The binder covers a helical surface of the bacterial small ribosomal subunit protein bS20, where nonpolar side chains lie among charged and polar ones. It is a nanobody of 112 residues, and both chains are numbered sequentially as shown.

Target sequence: MPNIKSAIKRVQITRKRTLRNASLKSMLRTSIKKFHVTLQSGNLEAAERQLREAIRRIDKSVTKGILHRNAAARKKSRLTRKFQAAVKEQQTQQTA

Starting nanobody: EVQLVESGGGLVQAGGSLRLSCVASGITISDSFHAWYRQPPGNERDWVATILLDLPDYADSVKGRFTVSRDNAKNTLYLQMNSLEPEDTATYYCWDFSHRIWGQGTLVTVSS

The covered surface runs along target L44 to R56 and K76 to Q91. The nanobody meets it with all three CDR loops and several framework residues. Structures and outcomes here are computed, not measured: each effect comes from comparing predicted interfaces. Every trial alters the best design so far, called the reference, and changes always refer to binder positions.

## Trial 1: Aspartate in CDR2

With L53D, the design ranks worse. The original leucine lies against target R52 and I55, whereas the variant cannot be placed reliably. Aspartate might seem a good partner for arginine, but it probably sacrifices useful nonpolar contact with the isoleucine and the arginine's hydrocarbon stem.

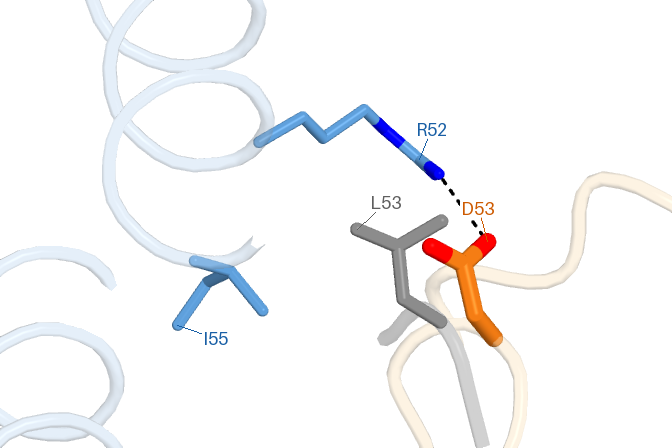
L53D near target R52 and I55, with the old side chain in gray, the new one in orange and target residues in blue. The close-ups each come from a single predicted structure, whose polar contacts are dashed; only those that persist from model to model count as bonds in the text.

## Trial 2: Tyrosine in CDR1

F33Y is predicted to improve binding. The phenylalanine rests on target F83 and Q84. Tyrosine keeps the contact with F83 and adds contact with target E48, including a backbone hydrogen bond, while binder L52 gains target R52 and I55. The gain may reflect better seating of the loops rather than the hydroxyl itself. F33Y enters the reference.

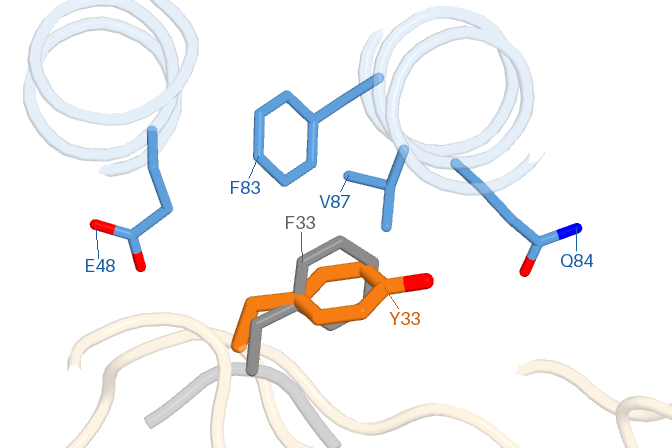
F33Y beside target E48, F83, Q84 and V87.

## Trial 3: Positions 32 and 52

With S32G/L52I, the modelled interface improves greatly. Position 32 only grazes target E48 and R52, before and after. In CDR2, the leucine touches target L51, R52 and I55, and the isoleucine touches E48, L51 and R52. Elsewhere, binder D31 gains a salt bridge to target R52, Y33 reaches target V87, and R100 settles against target Q90. Glycine's flexibility or isoleucine's branching could help the loops fit, but their effects cannot be separated. Both changes are kept.

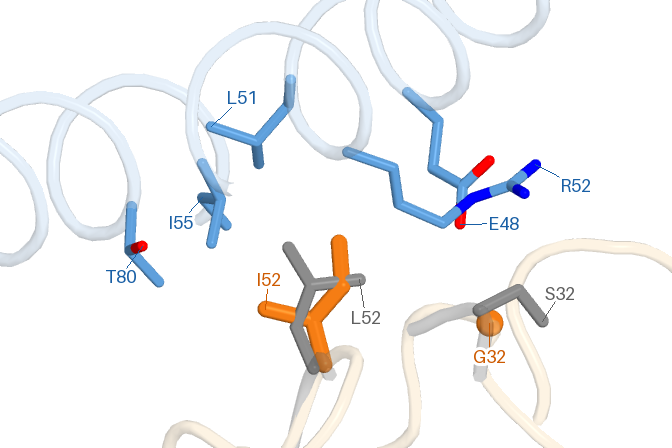
S32G/L52I with target E48, L51, R52, I55 and T80.

## Trial 4: Positions 32 and 100

G32S/R100K ranks far worse, and no dependable binding arrangement emerges. In the reference, R100 of CDR3 forms a salt bridge with target E45 and a hydrogen bond with target Q90. Lysine keeps the charge but lacks the broad guanidinium group that may serve both partners. The restored serine could also be responsible, so the reference keeps both G32 and R100.

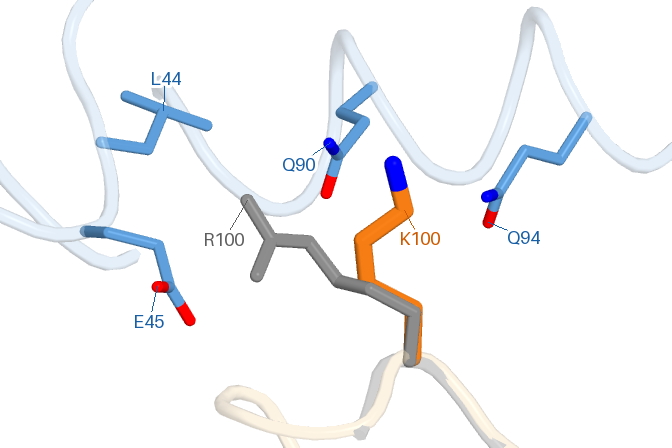
R100K, laid onto the earlier design's pose, near target L44, E45, Q90 and Q94.

## Trial 5: Phenylalanine in CDR2

L55F is expected to enhance affinity. The leucine contacts target I55 and K76, while the ring lies against K76 and S77. Binder I52 picks up target I55, and binder D57 gains a hydrogen bond to S77. Some packing against target V87, Q90 and Q91 is lost, but a flat ring along the lysine's long side chain plausibly seats CDR2 well enough to compensate. L55F is carried forward.

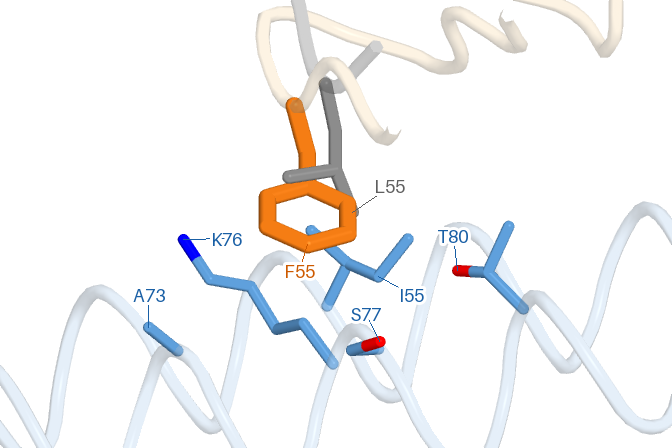
L55F among target I55, A73, K76, S77 and T80.

## Trial 6: Serine in CDR2

After D54S, the modelled interaction gets weaker. Neither residue makes steady contact with the target, although framework Y37 loses its hydrogen bond to target Q91. Aspartate may support the loop's shape or complement this basic target, but local contacts do not explain the result.

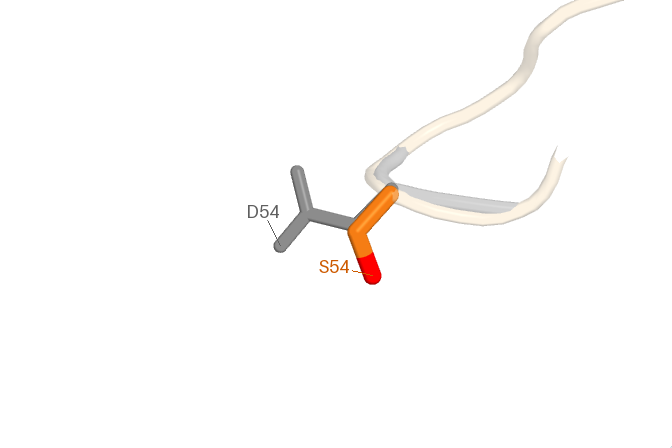
D54S, with no target residue close enough to be drawn.

## Trial 7: Tryptophan in CDR3

F97W causes the modelled interface to deteriorate sharply. The phenylalanine nestles among target L44, F83 and V87 and against E45 and E48. With tryptophan, the nanobody's placement becomes uncertain, suggesting that this site cannot accommodate the larger ring system.

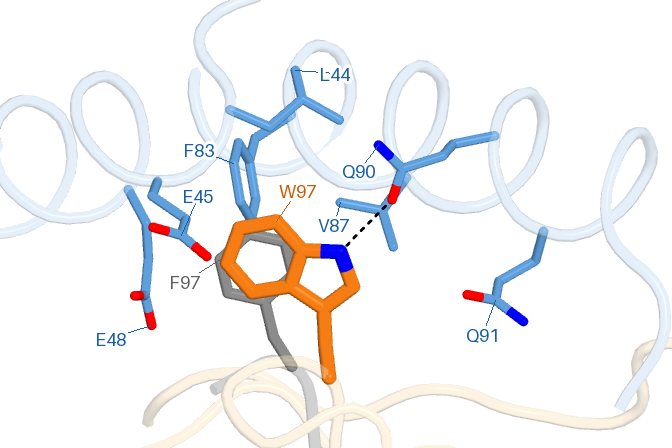
F97W with target L44, E45, E48, F83, V87, Q90 and Q91.

## Trial 8: Glutamate in CDR2

Y58E leaves the ranking about the same. Both residues make a backbone hydrogen bond to target R81, which may explain why such different side chains are tolerated. Binder D60 gains a salt bridge to R81 without evident benefit, and the reference keeps Y58.

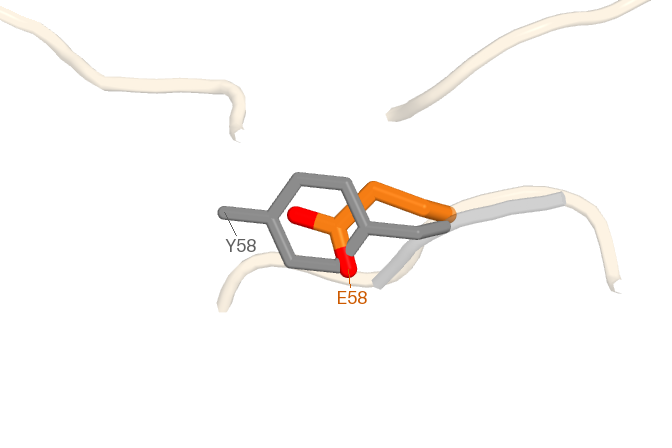
Y58E, with no target residue near enough to appear.

## Trial 9: Positions 29 and 53

I29L/L53I has little effect on predicted binding. Position 29, in CDR1, has no lasting target contact in either form. At 53, isoleucine covers target R52, I55 and R56 just as leucine does, consistent with a site that accepts either nonpolar isomer. Neither change is adopted.

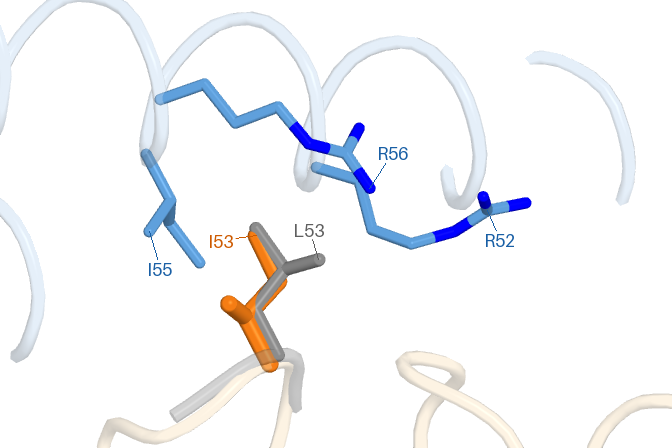
L53I against target R52, I55 and R56.

## Trial 10: Proline in CDR2

L53P is predicted to impair binding. Proline retains target R52 and I55 but no longer reaches R56, and a new contact between binder I52 and target E48 does not compensate. Its short reach and constrained backbone probably suit the site less well than leucine, which stays.

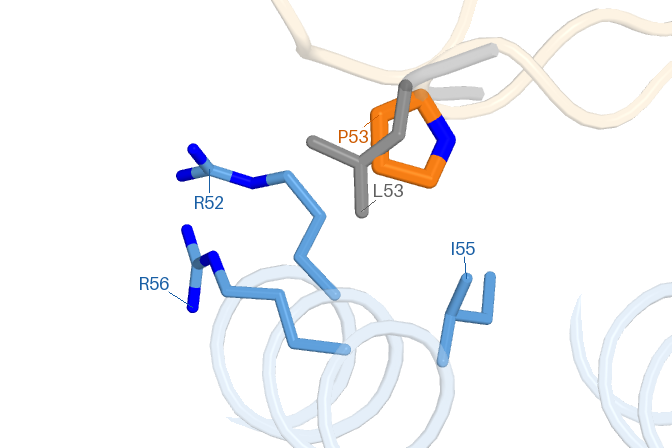
L53P beside target R52, I55 and R56.

## Trial 11: Threonine in CDR1

Y33T weakens the modelled interaction. Threonine forms hydrogen bonds with target E48 and R52 but gives up the tyrosine's contacts with F83 and Q84. Other hydrogen bonds appear, while binder W47 and I52 lose packing against target R81 and R52, respectively. The extra polar contacts apparently cannot replace the surface covered by an aromatic ring.

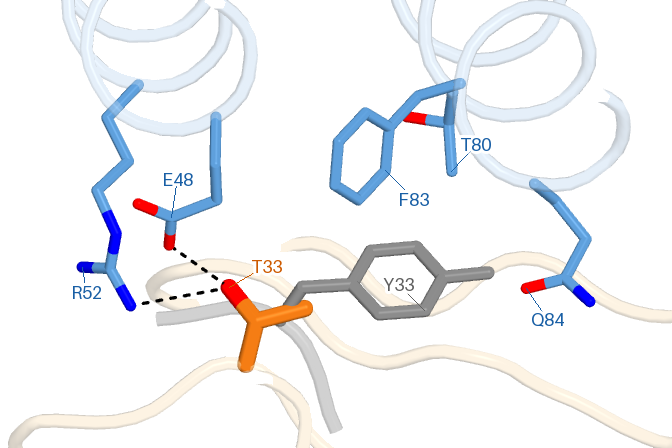
Y33T with target E48, R52, T80, F83 and Q84.

## Trial 12: Arginine in CDR3

With F97R, the design ranks far worse and has no well-defined position on the target. Although target E45 and E48 offer opposite charges, the phenylalanine also covers L44, F83 and V87. A flexible, charged side chain is probably a poor match for that nonpolar patch.

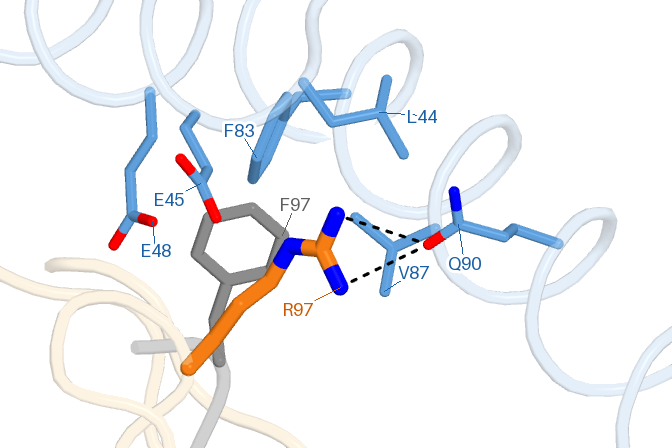
F97R near target L44, E45, E48, F83, V87 and Q90.

## Trial 13: Glutamine in CDR2

I52Q is expected to reduce affinity. The isoleucine sits against target L51, R52 and I55, whereas glutamine contacts T80 and F83. Despite new packing elsewhere, binder Y33 loses its hold on target E48, and Y37 its hydrogen bond to target Q91. The isoleucine thus seems to help position other parts of the interface.

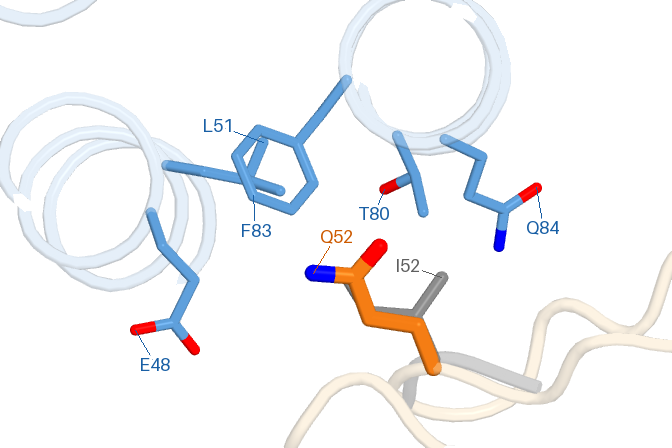
I52Q, with the old binder laid onto the new pose, near target E48, L51, T80, F83 and Q84.

## Trial 14: Leucine in CDR3

F97L makes the modelled interaction much weaker. Leucine still touches target E48 and F83 but loses L44, E45 and V87. Hydrophobicity alone appears insufficient here, since the smaller side chain does not span the patch as phenylalanine does.

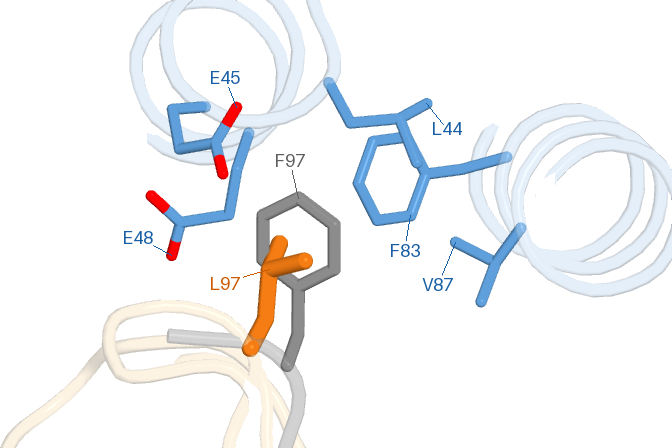
F97L among target L44, E45, E48, F83 and V87.

## Trial 15: Glutamine in CDR1

With G32Q, the modelled interface is essentially as good as before. Glutamine leans on target E48, which glycine only brushes, and binder D60 gains a salt bridge to target R81. Glycine therefore seems not to be essential, but with no clear gain the reference retains it.

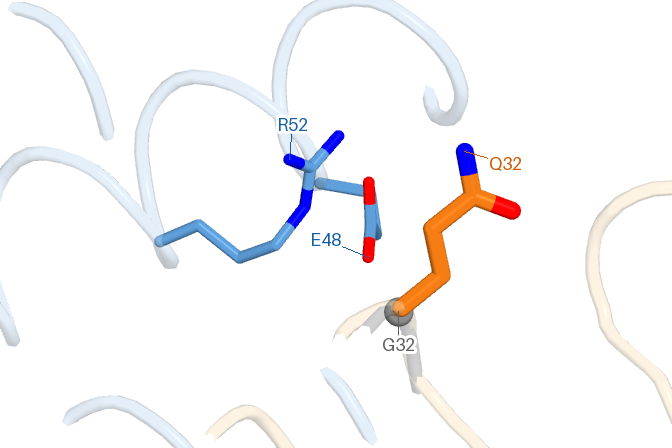
G32Q beside target E48 and R52.

## Trial 16: Tyrosine in CDR2

I52Y ranks worse. Tyrosine forms a hydrogen bond with target E48 and also touches L51, T80, F83 and Q84, but leaves R52 and I55. The nanobody shifts, and as with glutamine, binder Y33 loses target E48 and Y37 loses its hydrogen bond to target Q91. The bulky ring seems to make its contacts at the expense of the overall fit.

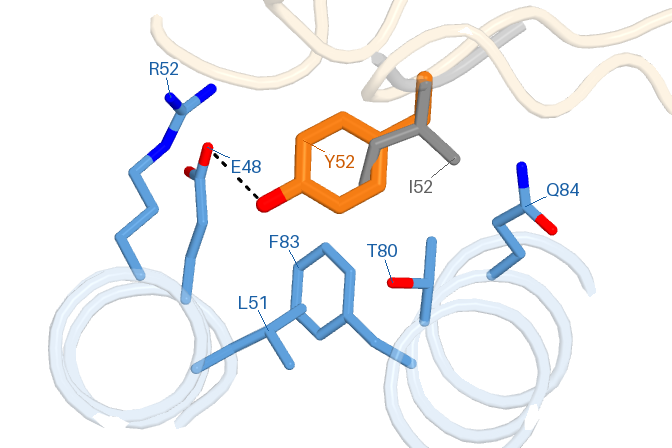
I52Y, with the old binder laid onto the new pose, among target E48, L51, R52, T80, F83 and Q84.

## Trial 17: Valine in CDR2

Under I52V, the modelled interface deteriorates greatly. Valine contacts only target T80, losing L51, R52 and I55. It is just one carbon smaller than isoleucine, so the size of the effect suggests that this site needs precise reach as well as nonpolar character.

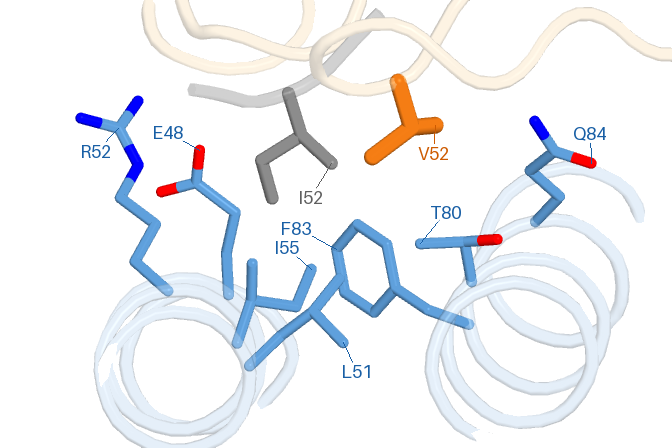
I52V with target E48, L51, R52, I55, T80, F83 and Q84.

## Trial 18: Histidine in CDR3

F97H is predicted to impair binding severely, and the complex cannot be modelled with confidence. Histidine is flat and aromatic, but smaller and more polar than phenylalanine. It probably makes a poor cover for target L44, F83 and V87, so F97 remains.

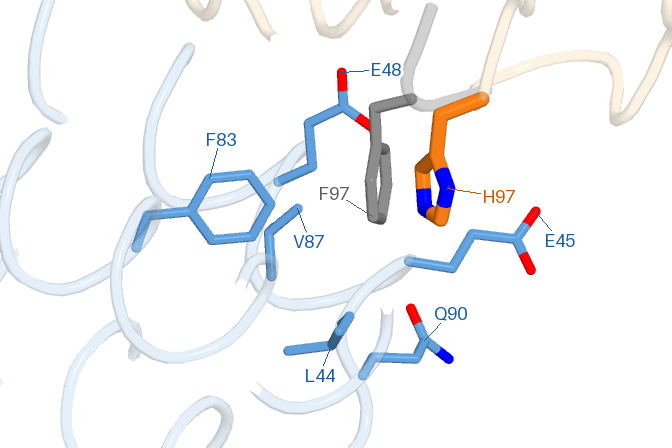
F97H near target L44, E45, E48, F83, V87 and Q90.

## What the predictions favor

The best design is the reference established in trial 5, carrying S32G/F33Y/L52I/L55F. It ranks far better than the starting nanobody, and its interface is predicted with confidence.

Final nanobody: EVQLVESGGGLVQAGGSLRLSCVASGITISDGYHAWYRQPPGNERDWVATIILDFPDYADSVKGRFTVSRDNAKNTLYLQMNSLEPEDTATYYCWDFSHRIWGQGTLVTVSS

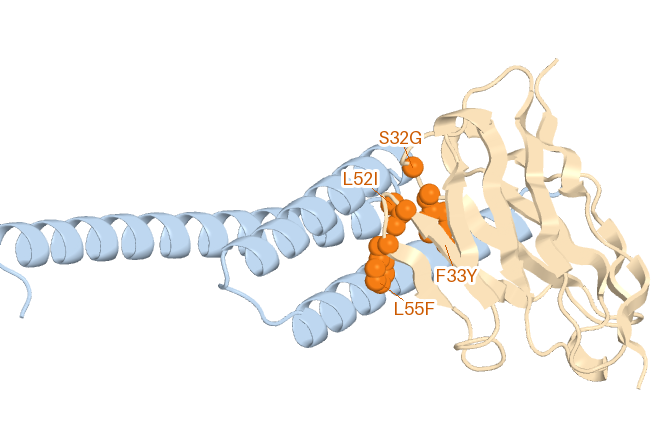
The final complex, with the target in pale blue, the binder in pale orange and side chains that differ from the start as orange spheres.

The predictions favor closely fitted nonpolar and aromatic side chains. Binder position 97 needs phenylalanine over target L44, F83 and V87, as every replacement tried ranks far worse. Position 52 favors isoleucine against target L51, R52 and I55. Tyrosine suits position 33, between target E48 and F83, and phenylalanine suits position 55, along target K76 and S77. At 53, leucine or isoleucine covers target R52, I55 and R56.

Around these, binder D57 pairs with target S77 and R81, and R100 with target E45 and Q90, while Y37, W47, W95 and W102 meet the helix from R81 to Q91. None of these is tested alone. Position 58 tolerates glutamate and position 32 glutamine, but D54 is best kept despite its lack of direct contact.

The models argue against placing a charge at 53 or 97 simply because an opposite charge is nearby, against shortening the side chains at 33, 52, 53 or 97, and against enlarging those at 52 or 97. On this surface, they favor a well-fitted nonpolar contact over an extra hydrogen bond that displaces it.